# Nanobody replacements against a cytidine deaminase

The target is cytidine deaminase from Agaricomycetes.

Target sequence: MTLSSAERNSLIRAAFEAKDKTYSPYSHFPVGAALLALDGAIIQGCSVDNASYADTICAERVAIVKAVSDGITNFRGLAVTSNLFSAISPCGLCRQVLHEFCGPDMPILLVPGDYPSSDVKETTLGRLFPS

Starting nanobody, numbered sequentially along the chain: QVQLQESGGGLEQPGGSLRLSCATSGVSSIIIVTGWYRQAPGKQRELVATFYADGSTHYADFVEGRFTISRDNAKNTVYLQMNGLRPEDTAVYYCHAFVYDYDYYEPLEYWGQGTQVTVSS

Predicted structure:
């Protein structure tokens, strides 16, 4: 499950595009995500705030729900970005939802908001569950 | 476990000043939003001021420039400087935090136990 340079670049670009579409009036913490389907389709998801912060839907879950609603359930890459200059990982709930549809070896690109000034951190879904 | 500890409340005269502090401990994640709410007797809890992770701030209209929220990153402490106090500012003031938790749980809200501010009438 290795991403080509073109696939990597497309995922990163799509994650940043998704970040620009967020609904973040309560958190001021926009997060963008992009999924790569097996057929090459890219599905964007952006974070959606709620006034009751616990009801906020993370970008990764938005991407998964959107993809599944369109009949896409198999993925081979994910990119996530925010406005922070450090890479952020998916939260526990997002990792659980991703685990339902994504294999442990699927590459995940954690993209700092100042990319390319800071480097992308590449990991896998399986590595995000330390024991 | 995330814990919020308020301090700095008390009794003050109209026109006086108080500085509230909210120290945050137990955070292994990113604090996205920190803020102050207040609740007067018989009223609903209302937002006073918010400090966001990007450094921006927000104030309720009733603050009218009298209060300033700030953060000391080294101490993980958020302050509310309250100037020009009025009797209607009398309330319990609660610290609030919205935290992005990398552990098993999703982003979470935490509340302090509150600190009483009383402005004599």
């Amino acid at each position: 499950m290795t991403l080509s340079s073109a696939e990597r670049n497309s995922l990163i670009r799509a994650a940043f595009e998704a970040k620009d579409k967020t609904y973040s009036p309560y958190s001021h913490f926009p997060v963008g995500a992009a999924l790569l389907a097996l057929d090459g389709a890219i599905i964007q998801g952006c974070s959606v705030d709620n006034a009751s912060y616990a009801d906020t839907i993370c970008a990764e879950r938005v991407a998964i729900v959107k993809a599944v609603s369109d009949g896409i359930t198999n993925f081979r890459g994910l990119a996530v970005t925010s406005n922070l200059f450090s890479a952020i990982s998916p939260c526990g709930l997002c990792r659980q939802v991703l685990h339902e549809f994504c294999g442990p070896d699927m590459p995940i690109l954690l993209v700092p908001g100042d990319y390319p000034s800071s480097d992308v951190k590449e990991t896998t879904l399986g590595r995000l569950f330390p024991s | 476990q995330v814990q919020l500890q308020e301090s700095g409340g008390g009794l003050e005269q109209p026109g006086g000043s108080l500085r509230l502090s909210c120290a945050t401990s137990g955070v292994s994640s990113i604090i996205i939003v920190t803020g102050w709410y207040r609740q007067a007797p018989g009223k609903q809890r209302e937002l006073v001021a918010t400090f966001y992770a990007d450094g921006s701030t927000h104030y309720a209209d009733f603050v009218e420039g009298r209060f300033t929220i700030s953060r000391d990153n080294a101490k993980n402490t958020v302050y509310l400087q309250m100037n020009g106090l009025r009797p209607e500012d009398t309330a319990v003031y609660y610290c609030h935090a919205f935290v992005y938790d990398y552990d098993y749980y999703e982003p979470l809200e935490y509340w302090g136990q509150g600190t009483q501010v009383t402005v004599s009438s």

Every structure and effect described here is a computed prediction, not a measurement.

## Ile32 to Asn

Is replacing the binder's Ile32 with Asn likely to gain or lose affinity?

Result: Likely to lose predicted affinity.

Ile32, in the CDR1 loop, packs against the target's Ser27 and Phe29. With Asn, the model cannot place the binder reliably. A polar amide is probably a poor substitute for a hydrocarbon beside the Phe29 ring.

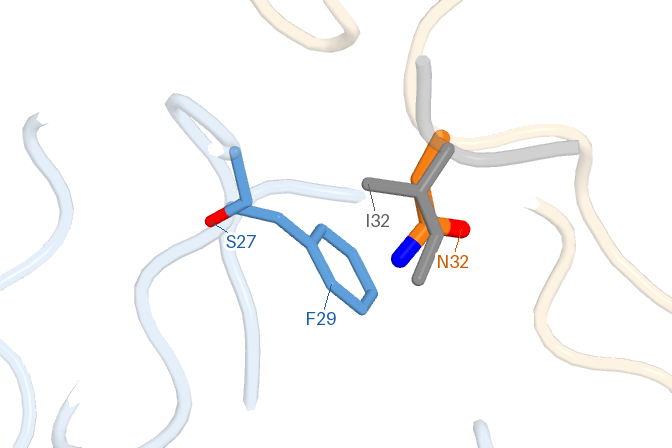
Ile32 to Asn near the target's Ser27 and Phe29, with the old side chain gray, the new one orange and target residues blue. These views use one predicted model apiece and draw its polar contacts as dashes; the text follows the consensus of the predictions, so the two can differ.

## Pro107 to Tyr

Is Pro107 to Tyr, in the binder's CDR3, a gain, a loss or a wash?

Result: A predicted gain, making this the best design so far.

Proline touches only the target's Cys91. Tyrosine keeps that contact and reaches Phe29 and Cys58, while the binder's Ile30 picks up the target's Ile88. The larger ring plausibly covers nonpolar surface that proline leaves open.

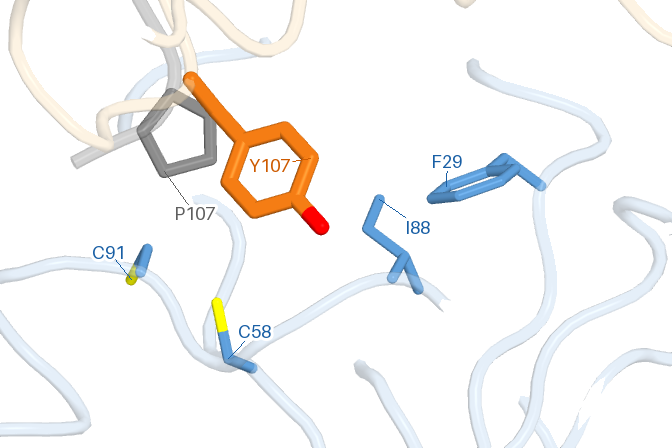
Pro107 to Tyr, with the target's Phe29, Cys58, Ile88 and Cys91.

## Val33 to Tyr

Does Val33 to Tyr, in the binder's CDR1, leave binding intact?

Result: No, it is predicted to impair binding.

Valine sits against the target's Ser27 and Tyr53. The tyrosine mutant has no dependable docked arrangement, which suggests that this space cannot take a large ring.

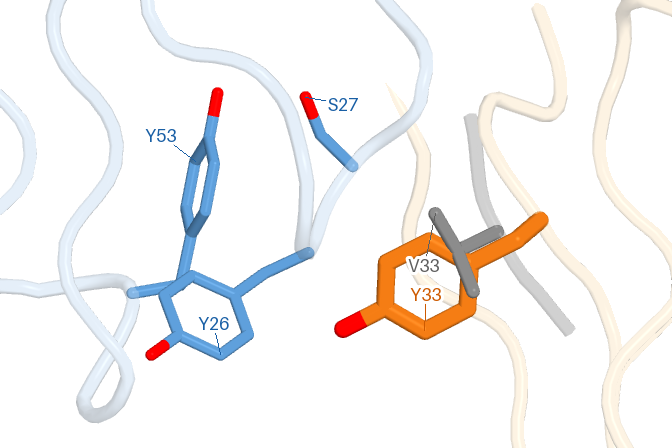
Val33 to Tyr, with the target's Tyr26, Ser27 and Tyr53.

## Ile30 to Leu

Would Ile30 to Leu, in CDR1, give a better binder than the best design so far?

Result: No, a binder predicted to be equivalent, so Ile30 stays.

Isoleucine lies against the target's Leu84 and Ile88. Leucine keeps Leu84 and trades Ile88 for Phe29, apparently exchanging one hydrophobic contact for another of similar worth.

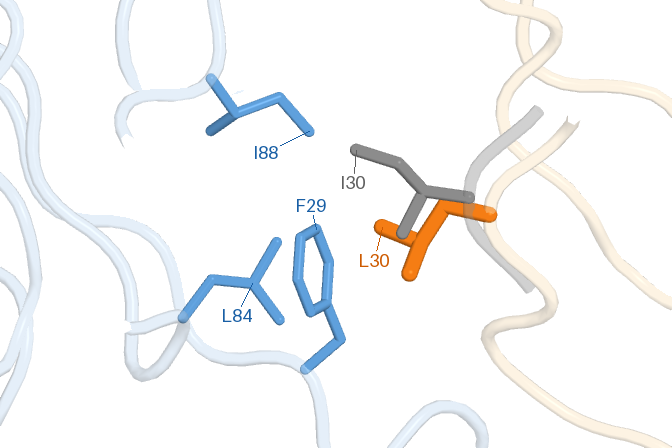
Ile30 to Leu, with the target's Phe29, Leu84 and Ile88.

## Ile32 to Arg

Is the binder's Ile32 to Arg mutant likely to gain or lose affinity?

Result: Likely to lose a great deal of predicted affinity.

In the best design so far, Ile32 rests on the target's Phe29. Arginine leaves the binder's placement uncertain. Taken with the Asn mutant, this suggests that the spot disfavors polar groups, and arginine adds length and charge as well.

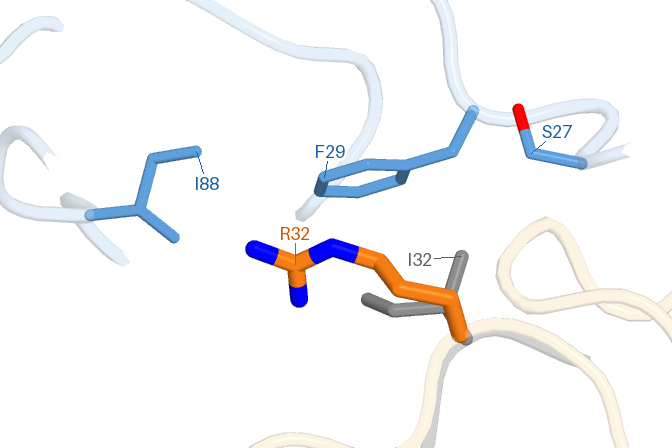
Ile32 to Arg, with the target's Ser27, Phe29 and Ile88.

## Tyr100 to Glu

Is Tyr100 to Glu, in the binder's CDR3, a gain, a loss or a wash?

Result: A predicted loss.

Tyr100 packs against the target's Ile88 and Cys91 and hydrogen bonds to the backbone of Ser89 and Pro90. Glutamate yields no trustworthy model of the complex. It lacks the ring and, when charged, cannot donate a hydrogen bond as a hydroxyl does; either could matter.

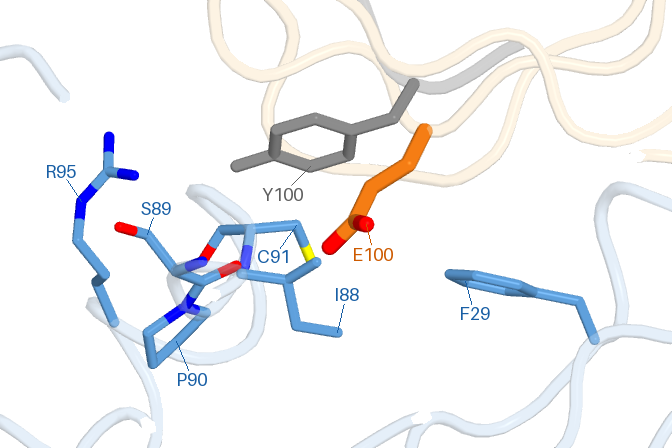
Tyr100 to Glu, with target residues including Ile88, Ser89, Pro90 and Cys91.

## Val33 to Ala

Does the binder's Val33 to Ala replacement leave binding intact?

Result: No, modelled binding weakens.

Alanine loses valine's hold on the target's Ser27 and Tyr53. The binder's Phe98 now meets Ser27, evidently without making up the difference. Since tyrosine also fares worse, position 33 seems to need an intermediate size.

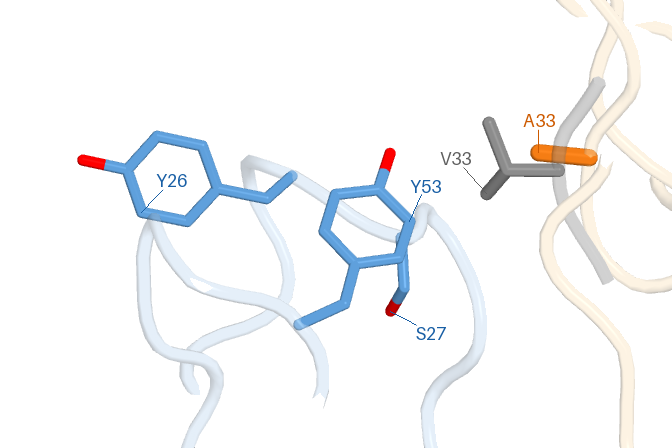
Val33 to Ala, with the target's Tyr26, Ser27 and Tyr53.

## Tyr100 to Ala

Would Tyr100 to Ala give a better binder?

Result: No, a far worse binder by prediction.

Alanine removes the ring that lies against the target's Ile88 and Cys91, along with the hydroxyl that can bond to the Ser89 and Pro90 backbone. The model no longer settles on a binding position. No charge is introduced here, so losing tyrosine itself appears costly.

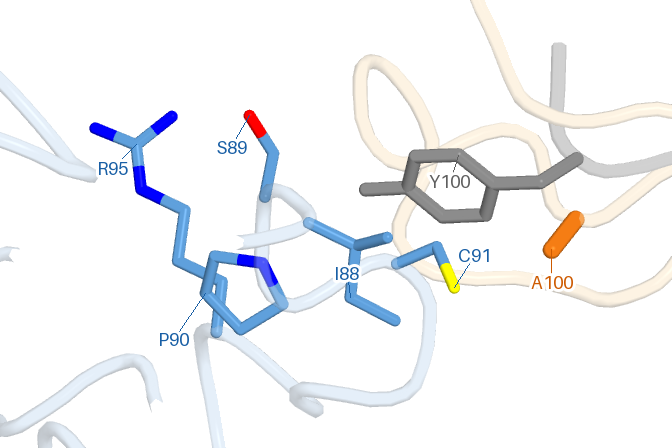
Tyr100 to Ala, with the target's Ile88, Ser89, Pro90, Cys91 and Arg95.

## Ala53 to Ile

Is replacing Ala53, in the binder's CDR2, with Ile likely to gain or lose affinity?

Result: Likely to gain a great deal of predicted affinity. This becomes the best design so far, with Tyr107 retained.

Alanine makes no lasting contact, whereas isoleucine reaches the target's Phe29 and Leu84. The binder's Asp54 also begins to pack against and hydrogen bond with the target's His28, and its Ile32 regains the target's Ser27. The branched side chain probably fills a hydrophobic gap and helps seat its neighbors.

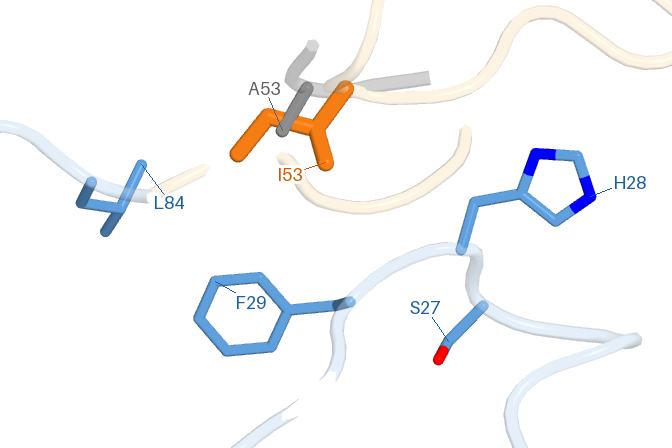
Ala53 to Ile, with the target's Ser27, His28, Phe29 and Leu84.

## Tyr102 to Leu

Is Tyr102 to Leu, in the binder's CDR3, a gain, a loss or a wash?

Result: A predicted gain. Leu102 joins Ile53 and Tyr107 in the best design so far.

Tyr102 meets the target's Ser89 and Arg95 in the starting design, but by this stage it has no stable contact, and neither does leucine. Elsewhere, the binder's Ile30 loses the target's Ile88. The contacts do not explain the improvement.

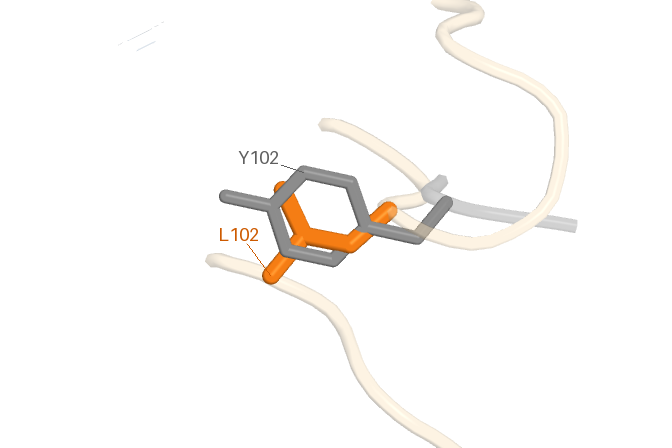
Tyr102 to Leu, with no target residue close enough to be drawn.

## Ile32 to Val

Does the binder's Ile32 to Val replacement leave binding intact?

Result: Yes, predicted binding is essentially untouched, and Ile32 stays.

Valine keeps the packing against the target's Ser27 and Phe29, and the binder's Tyr100 adds a hydrogen bond to the target's Cys91 backbone. Unlike Asn and Arg, valine preserves a branched nonpolar surface, which seems to be what counts here.

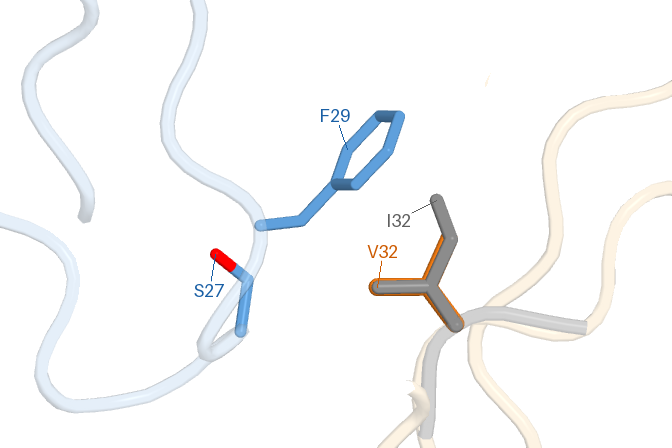
Ile32 to Val, with the target's Ser27 and Phe29.

## Val33 to Ala, alongside Ile53 and Leu102

Would Val33 to Ala give a better binder on this updated background?

Result: No, the prediction is again a worse binder.

Alanine gives up the target's Ser27 and only grazes its Tyr53, while the binder's Phe98 again meets Ser27. The binder's Ile53 also loses the target's Phe29, and its Asp54 loses the packing and hydrogen bond with His28. Val33 may therefore help hold CDR2 against the target, besides making its own contacts.

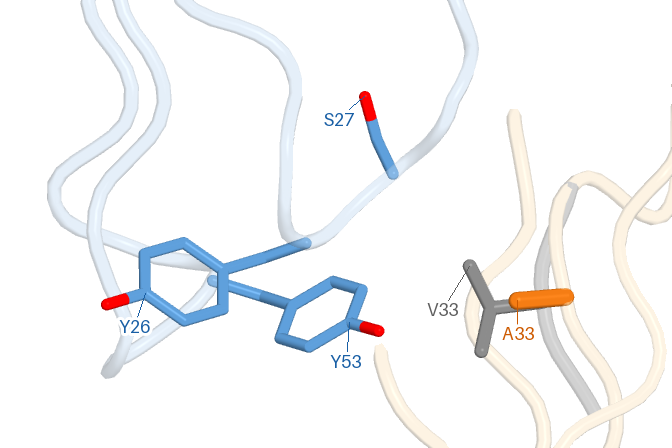
Val33 to Ala, with the target's Tyr26, Ser27 and Tyr53.

## Tyr105 to Trp

Is Tyr105 to Trp, in the binder's CDR3, likely to gain or lose affinity?

Result: Likely neither; predicted affinity holds, and Tyr105 stays.

Both rings pack against the target's Ser89, Cys91 and Arg95, and both residues form a backbone-to-backbone hydrogen bond with its Gly92. The binder's Tyr100 gains a bond to the Cys91 backbone, without evident benefit. The larger ring seems to fit but finds no new partner.

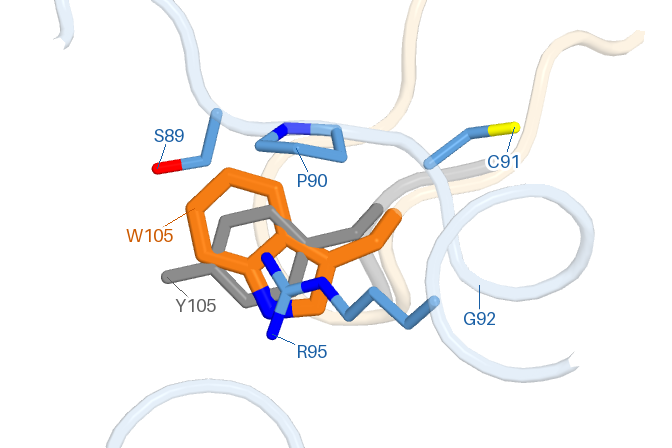
Tyr105 to Trp, with the target's Ser89, Pro90, Cys91, Gly92 and Arg95.

## Glu109 to Lys

Is Glu109 to Lys, in the binder's CDR3, a gain, a loss or a wash?

Result: A predicted wash, so Glu109 stays.

Both side chains lie against the target's Tyr53, and lysine adds a hydrogen bond to the backbone of the target's Ser52. Reversing the charge changes little, which suggests that the contact relies more on the hydrocarbon stem the two share.

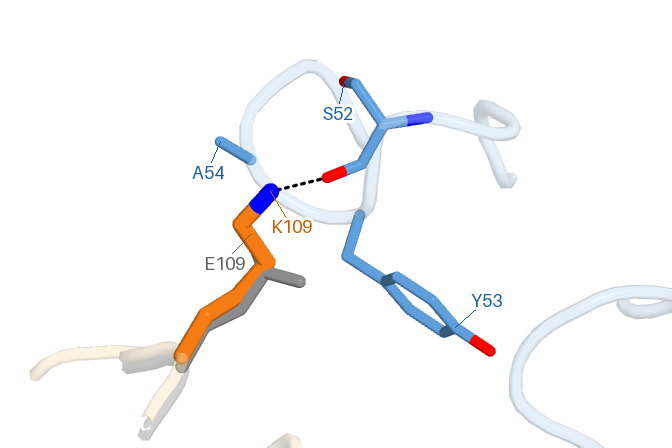
Glu109 to Lys, with the target's Ser52, Tyr53 and Ala54.

## Ser56 to Thr

Does Ser56 to Thr, in the binder's CDR2, leave binding intact?

Result: Yes, modelled binding is about the same, and Ser56 stays.

Each residue offers a hydroxyl and hydrogen bonds to the target's His28. Threonine's extra methyl group makes no new contact and appears neither to help nor to obstruct.

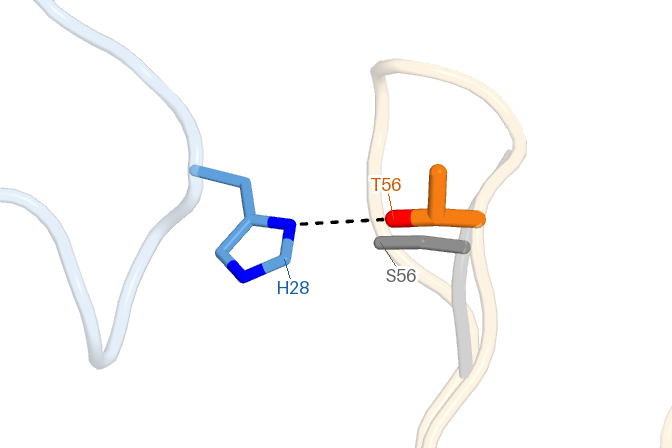
Ser56 to Thr, with the target's His28.

## Tyr100 to Asn

Would Tyr100 to Asn give a better binder?

Result: No, a binder predicted to be far worse.

Tyrosine packs on the target's Cys91 and bonds to the backbone of Ser89 and Pro90, while asparagine keeps no consistent contact. An amide can donate hydrogen bonds, but this one is probably too short to reach. The Glu, Ala and Asn mutants all remove both ring and hydroxyl, so they cannot show which matters more.

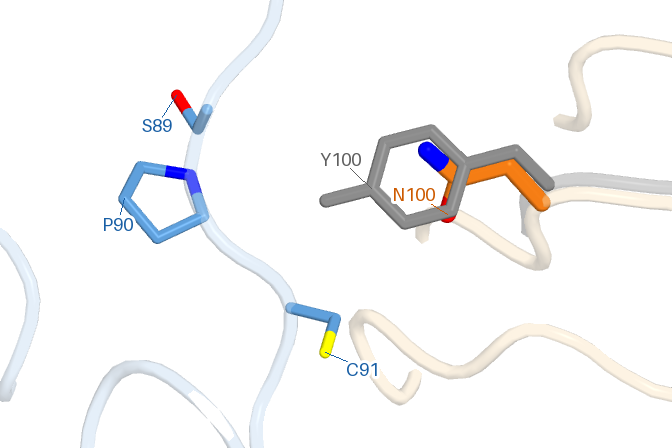
Tyr100 to Asn, with the target's Ser89, Pro90 and Cys91.

## Tyr105 to Phe

Is the binder's Tyr105 to Phe mutant likely to gain or lose affinity?

Result: Likely neither; predicted affinity changes little, and Tyr105 stays.

Phenylalanine loses the target's Ser89 but keeps the packing on Cys91 and Arg95 and the backbone bond with Gly92. As with tryptophan, the tyrosine hydroxyl appears dispensable at this position.

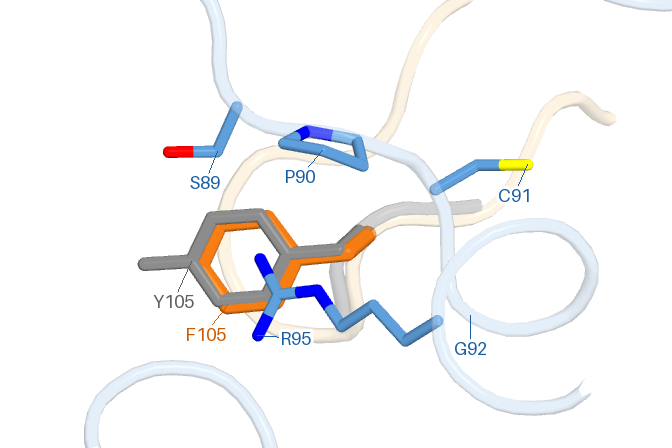
Tyr105 to Phe, with the target's Ser89, Pro90, Cys91, Gly92 and Arg95.

## The best design overall

The best design carries Ala53 to Ile, Tyr102 to Leu and Pro107 to Tyr. It is predicted to bind far better than the starting nanobody, with moderate confidence in the modelled interface.

Final sequence: QVQLQESGGGLEQPGGSLRLSCATSGVSSIIIVTGWYRQAPGKQRELVATFYIDGSTHYADFVEGRFTISRDNAKNTVYLQMNGLRPEDTAVYYCHAFVYDLDYYEYLEYWGQGTQVTVSS

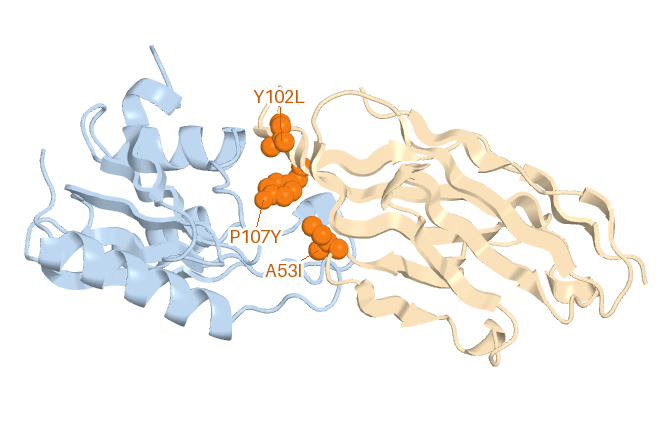
The final complex, with the target pale blue, the binder pale orange and the side chains that differ from the start as orange spheres.

## What this target wants from a binder

Around the target's Phe29 and Leu84, the predictions favor branched hydrophobic side chains: Ile at binder position 53, Ile or Val at 32, and Ile or Leu at 30. Binder position 33 favors Val, which fits against the target's Ser27 and Tyr53.

Along the target's stretch from Ser89 to Arg95, they favor aromatic residues. The binder's Tyr100 combines packing with hydrogen bonds to the target backbone, and Tyr107 covers the target's Cys58 and Cys91. Binder position 105 accepts Tyr, Trp or Phe. Leu is preferred to Tyr at 102, for reasons the contacts do not reveal.

The target's His28 takes hydrogen bonds from the binder's Asp54 and from Ser or Thr at 56. The target's Tyr53 accepts either Glu or Lys at binder position 109. The binder's Tyr52, His96 and Phe98 also make contact, but their importance is untested.

The predictions argue against polar or charged side chains at binder position 32, against shrinking Val33 or swapping it for a large ring, and against trading Tyr100 for a small or acidic residue.